Designing a nanobody against an MH1 domain from Digenea

A surface that mixes charged and oily groups poses an awkward problem: a binder must cover the hydrocarbon without leaving a charge or a backbone amide stranded away from water. The target here, an MH1 domain-containing protein from Digenea, offered such a site, with valine, methionine and isoleucine lying among arginines and acidic residues. The binder was a nanobody (VHH) of 113 residues. All structures and binding outcomes described here came from computation, not measurement.

Target sequence: MLDVNARCSTSTEFNYPALNGSLGWKQGDEEGKWAQKAIETLVKKLKKRKGVLESLQYALTHPNEPSECVTIPRSLDGRIQVSHRKGFPHVIYCRVWRWPDLQTHHELRSVESCKVPFNSKEPEVCINPYHYMRIDYPGM

Starting nanobody: QVQLQESGGGLVQAGGSLRLSCAASGNTDSIDEMGWYRQAPGKEREFVAAILRGGDTSYADSVKGRFTISRDNAKNTVYLQMNSLKPEDTAVYYCASSSGKYWGQGTQVTVSS

Residues are numbered sequentially along each chain, not by an antibody scheme. In the starting model, the nanobody's CDR2 loop ran along the target's Arg109 to Ser113 and covered Met133. Glu33 in CDR1 formed a salt bridge with target Arg98, Ser99 in CDR3 lay against target Arg134, and framework residues met target Ile135 and Asp136. Each candidate made one substitution in the current lead, initially this starting design, and was compared with that lead.

1. G100M, in CDR3, made predicted binding weaker. Gly100 had no lasting contact with the target, and the methionine variant could not be placed on it with confidence. The contacts did not explain the loss, though glycine can adopt backbone shapes that methionine cannot.

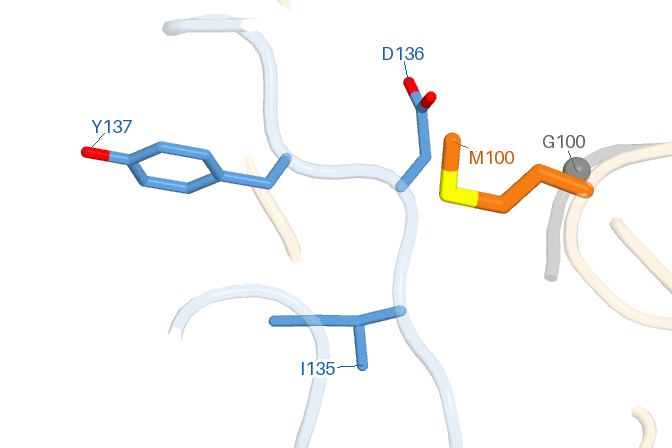
G100M laid onto the earlier design's pose near target Ile135, Asp136 and Tyr137, with the old side chain gray, the new one orange and target residues blue, as in all the close-ups. Only one of the repeated predictions is pictured each time, with dashes for its possible hydrogen bonds; the discussion ignores those that don't recur across predictions.

2. With R53I, in CDR2, the nanobody was expected to be a much weaker binder. Arg53 had rested against target Asn64, and the variant had no reliable docking position. A short, branched hydrocarbon may have been a poor replacement for a long, flexible side chain beside this polar loop residue.

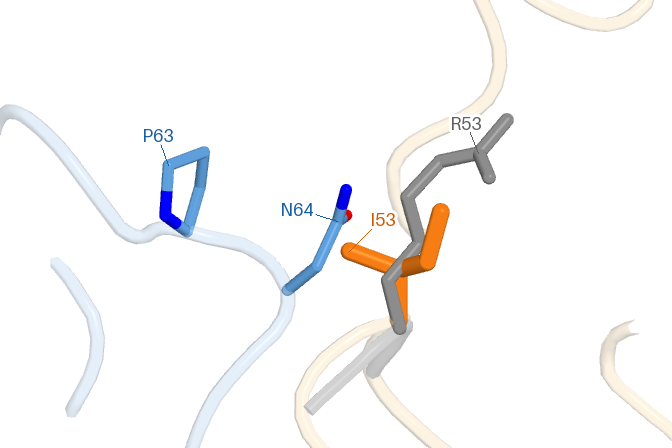
R53I laid onto the earlier design's pose, with target Pro63 and Asn64.

3. S58R, also in CDR2, left predicted binding far weaker. Ser58 had hydrogen bonded to target Arg109 and the backbone of Ser110 while touching Met133. No dependable complex emerged with arginine, which plausibly crowded this spot and brought a positive charge too near Arg109.

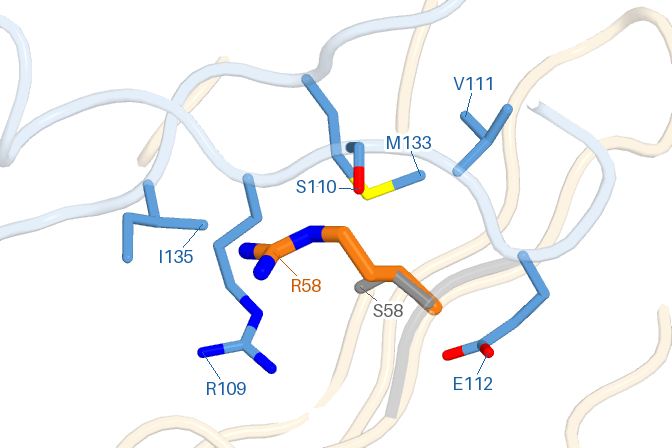
S58R laid onto the earlier design's pose, among target residues including Arg109, Ser110 and Met133.

4. For R53N, predicted binding was much weaker. Asparagine could in principle hydrogen bond with Arg53's neighbor, target Asn64, but the model settled on no convincing arrangement. Polarity alone was apparently not enough to replace arginine's reach and charge.

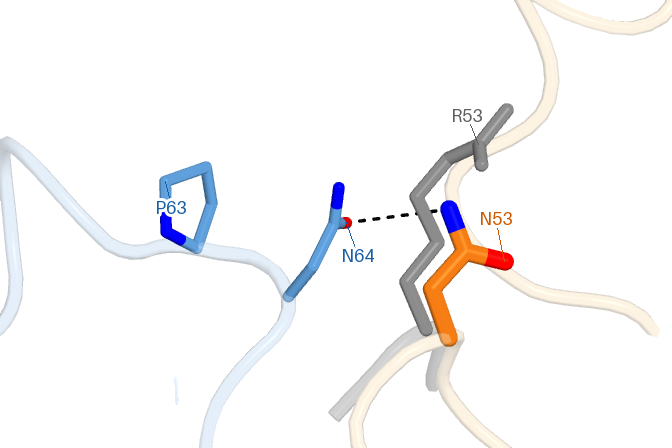
R53N beside target Pro63 and Asn64.

5. The CDR2 substitution D56N gave what was expected to be a weaker binder. Asp56 had leaned on target Val111 and hydrogen bonded to target Ser113. Asparagine kept nearly the same shape without the charge, yet its placement was uncertain, so the cause of the decline remained unclear.

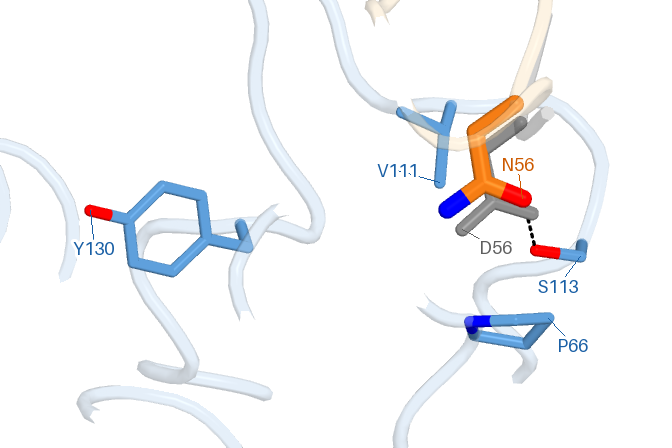
D56N with target Pro66, Val111, Ser113 and Tyr130.

6. L52E, in CDR2, made predicted binding far weaker. Leu52 had nestled against target Val111 and Met133, and the glutamate variant yielded no trustworthy binding geometry. Burying a carboxylate against these nonpolar side chains would cost it its water with little in return, a likely reason for the drop.

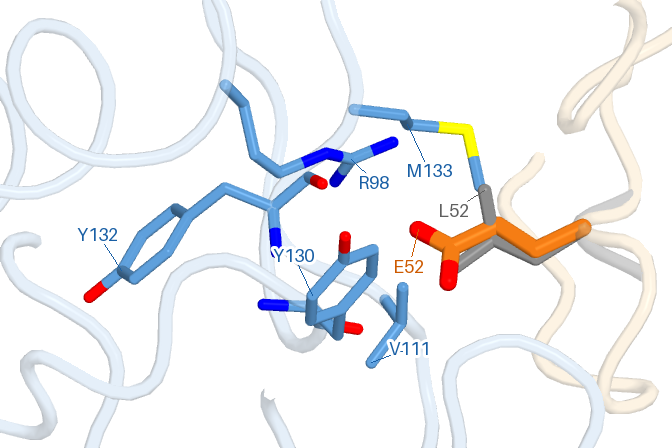
L52E laid onto the earlier design's pose, near target residues including Val111 and Met133.

7. After G54L, in the CDR2 turn, predicted binding was much weaker. Gly54 had only grazed the target loop from Pro63 to Pro66. With leucine there, the complex could not be modelled confidently, suggesting that the turn either lacked room for a side chain or needed glycine's backbone freedom.

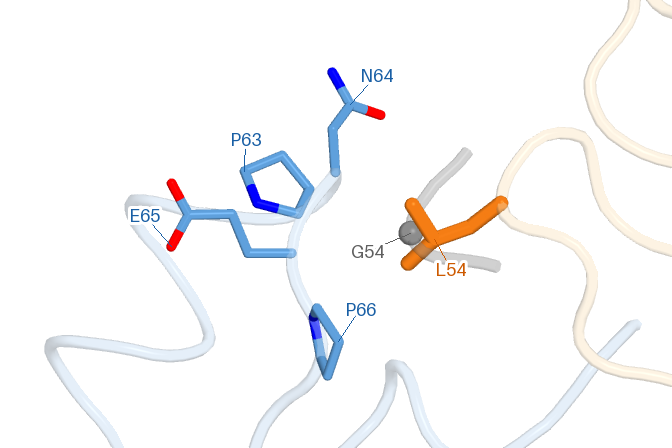
G54L next to target Pro63, Asn64, Glu65 and Pro66.

8. D56G produced a nanobody expected to be a far stronger binder, and it became the current lead. Gly56 gave up aspartate's hydrogen bond to target Ser113 and merely brushed Val111 and Met133. Nearby, however, the binder's Gly54 gained a backbone-to-backbone hydrogen bond with target Pro63. Removing the side chain probably let the turn settle closer to the target loop, which would also explain why the similarly sized asparagine had not helped. A side chain can make a respectable contact and still cost more than it contributes.

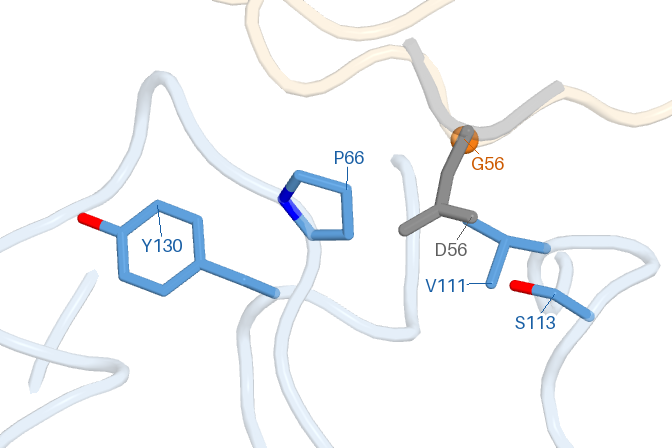
D56G with target Pro66, Val111, Ser113 and Tyr130.

9. With G56R, predicted binding became far weaker. The light touch of Gly56 on target Val111 and Met133 gave way to a complex with no well-defined arrangement. Glycine had now outperformed acidic, neutral and basic side chains here, which pointed to space or backbone shape as more important than charge.

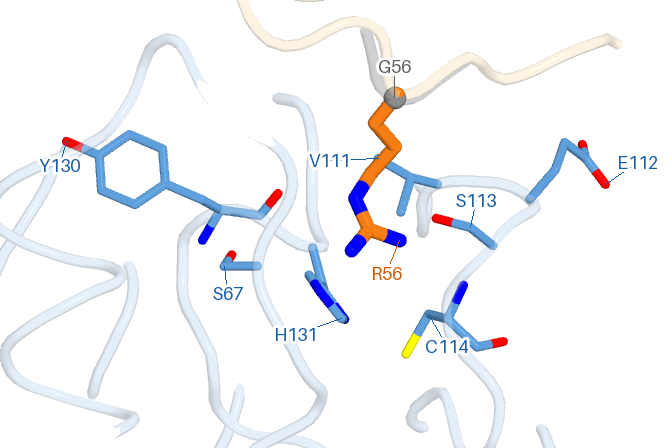
G56R laid onto the earlier design's pose, among target residues including Val111, Glu112 and Ser113.

10. The G54K candidate was expected to be a much weaker binder. In the current lead, Gly54 made the backbone hydrogen bond to target Pro63. Lysine might have offered a positive charge to nearby target Glu65, but no credible docking resulted, perhaps because its side chain disrupted the close approach of the turn.

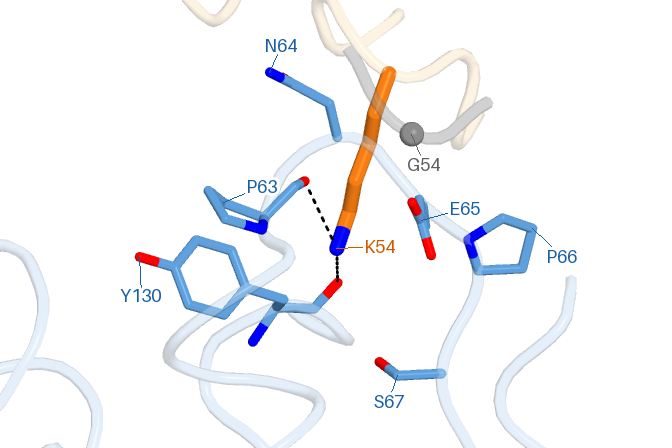
G54K by the target's Pro63 to Ser67 stretch and Tyr130.

11. G54E left predicted binding far weaker. The model could not seat this variant reliably, so there was no evidence that the bond to target Pro63 survived. Hydrophobic, positive and negative replacements had all fared badly at position 54, implying that the trouble lay in having a sizeable side chain at all.

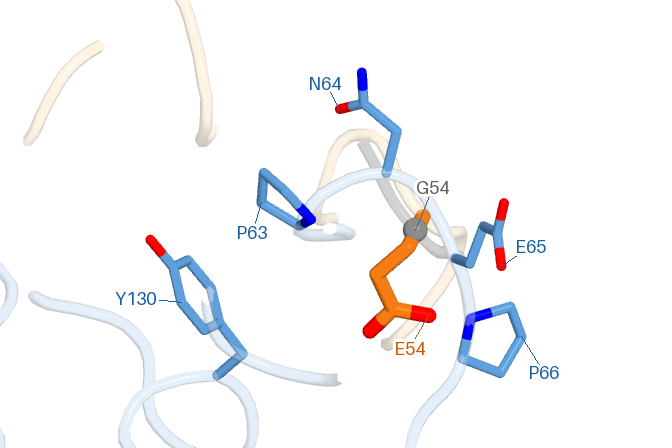
G54E by the target's Pro63 to Pro66 stretch and Tyr130.

12. For R53H, predicted binding was weaker. His53 kept arginine's contact with target Asn64 and even added a hydrogen bond to it, but the backbone bond between binder Gly54 and target Pro63 disappeared. The ring may have shifted the turn, trading that bond for a less useful one.

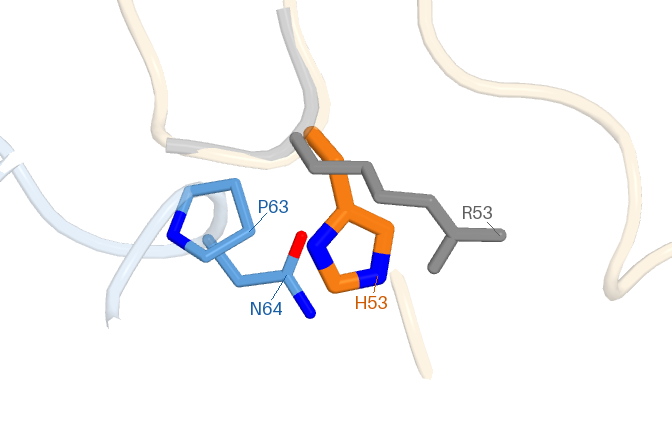
R53H beside target Pro63 and Asn64.

13. L52W gave a candidate expected to be a much weaker binder. Tryptophan retained the hydrophobic character that suited Leu52 to target Val111 and Met133, yet the variant found no secure position on the target. Its broad, rigid ring system was probably too large for the space.

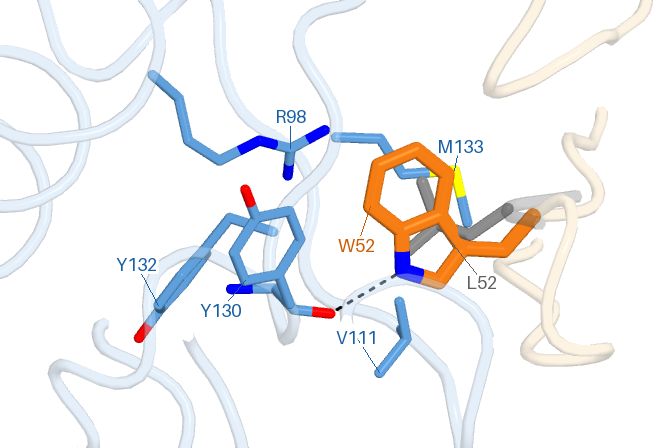
L52W with target Arg98, Val111, Tyr130, Tyr132 and Met133.

14. L52F made predicted binding far weaker. Phenylalanine is a more modest enlargement, but it too replaced leucine's fit against target Val111 and Met133 with an unresolved binding mode. Taken with glutamate and tryptophan, this suggested that the patch selected for shape as well as for nonpolar chemistry.

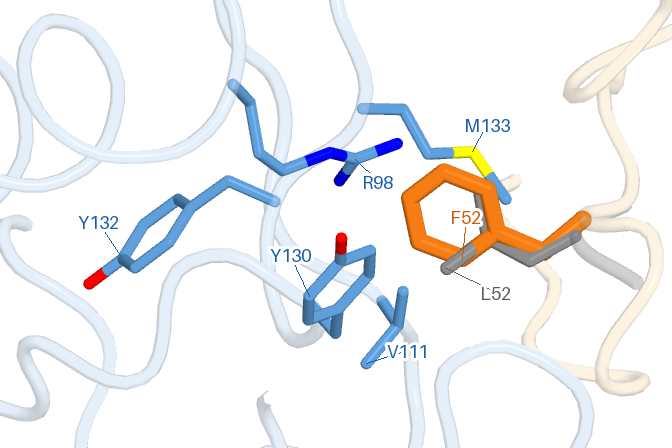
L52F with target Arg98, Val111, Tyr130, Tyr132 and Met133.

15. With D29F, in CDR1, predicted binding was stronger, and this candidate took over as the current lead, keeping D56G. Neither Asp29 nor Phe29 touched the target consistently, so the contacts did not account for the gain. An indirect effect on CDR1's shape, or from removing a negative charge, was possible but unproven.

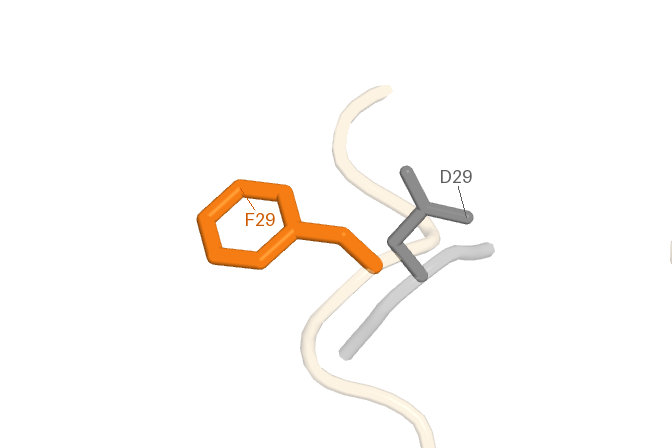
D29F, with no target residue close enough to be drawn.

16. The S58K candidate was expected to be a weaker binder. Lys58 still lay against target Met133, but it only pressed on Arg109 where serine had hydrogen bonded to it. The damage spread: binder Phe47 lost its contact with Arg109, and binder Tyr59 lost both its backbone hydrogen bond to Arg109 and its packing against target Glu112. As with arginine at this position, a long cation seemed to disturb an area that a small hydroxyl had helped organize.

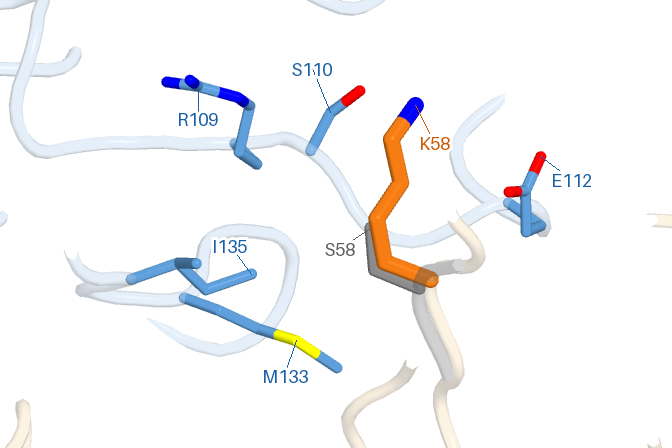
S58K with target Arg109, Ser110, Glu112, Met133 and Ile135.

17. R53Y made predicted binding weaker. Tyr53 rested on target Asn64 as arginine had, but the backbone bond from binder Gly54 to target Pro63 was lost. Histidine had done the same, hinting that a ring at position 53 could preserve the local contact while displacing the neighboring backbone.

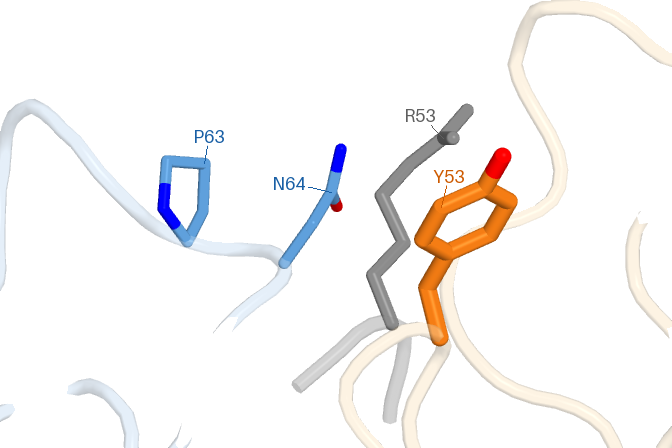
R53Y beside target Pro63 and Asn64.

18. After Y59R, in CDR2, the nanobody was expected to be a stronger binder, and it became the current lead. Arg59 preserved the backbone hydrogen bonds to target Arg109 and Glu112, and turned tyrosine's packing against Glu112 into a salt bridge. The binder's framework Lys64 lost its own salt bridge to that glutamate, so Glu112 effectively changed partners. Arginine may have been the better partner because its backbone was already anchored there. Positive charge had been unfavorable one position earlier, but here it faced an acid.

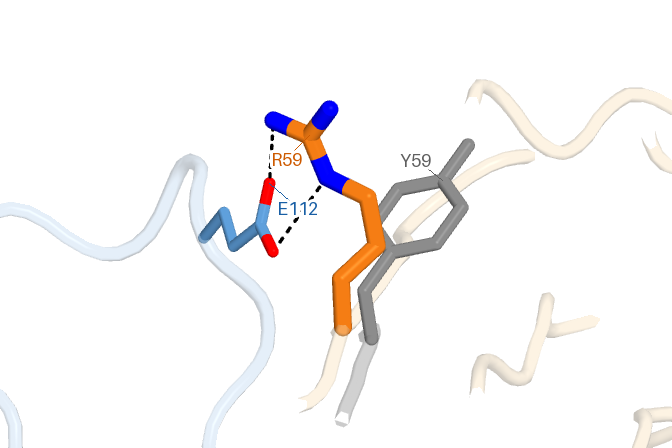
Y59R with target Glu112.

The best design overall carried D29F/D56G/Y59R. Its predicted binding was far stronger than that of the starting nanobody, and its interface was modelled with confidence.

Final nanobody: QVQLQESGGGLVQAGGSLRLSCAASGNTFSIDEMGWYRQAPGKEREFVAAILRGGGTSRADSVKGRFTISRDNAKNTVYLQMNSLKPEDTAVYYCASSSGKYWGQGTQVTVSS

Several unchanged residues also had different contacts in this model. Binder Asp32 joined Glu33 in pairing with target Arg98, Leu52 additionally reached target Tyr130, and framework Arg45 and Trp103 lay against target Met140 instead of Asp136. These shifts could not be assigned to any single substitution.

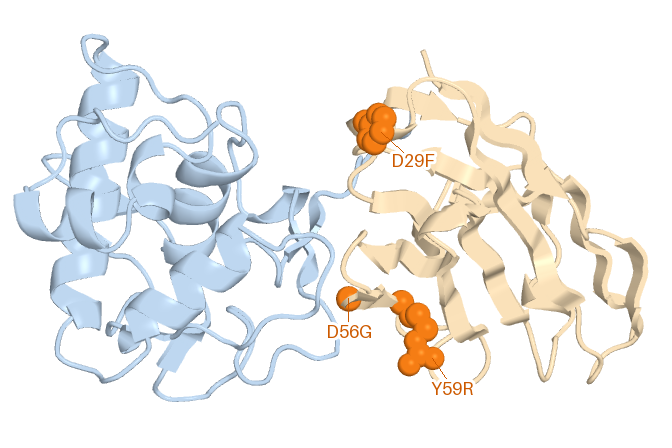
The whole final complex, with the target pale blue, the binder pale orange and the side chains that differ from the start as orange spheres.

For this target, the predictions favored a closely fitting CDR2. They preferred leucine at binder position 52, against target Val111 and Met133, and glycines at 54 and 56, where the turn formed a backbone hydrogen bond to target Pro63. Arginine was the best residue tried at 53, beside target Asn64. Position 58 favored serine's small hydroxyl facing target Arg109, while 59 favored arginine facing target Glu112, alongside backbone hydrogen bonds from positions 57 and 59. Outside CDR2, the modelled interface drew on acidic residues at 32 and 33 for target Arg98, on aromatic Tyr37 and Phe47 over target Ile135, and on Ser99 against target Arg134, though none of these was varied. Phenylalanine was preferred to aspartate at 29 for reasons that remained unclear.

The predictions argued against an acid or an aromatic ring at 52, rings or shorter side chains at 53, added bulk at 54 or 56, long cations at 58, and methionine in place of Gly100. Above all, they favored letting the CDR2 backbone lie against the target, even at the price of a side-chain hydrogen bond.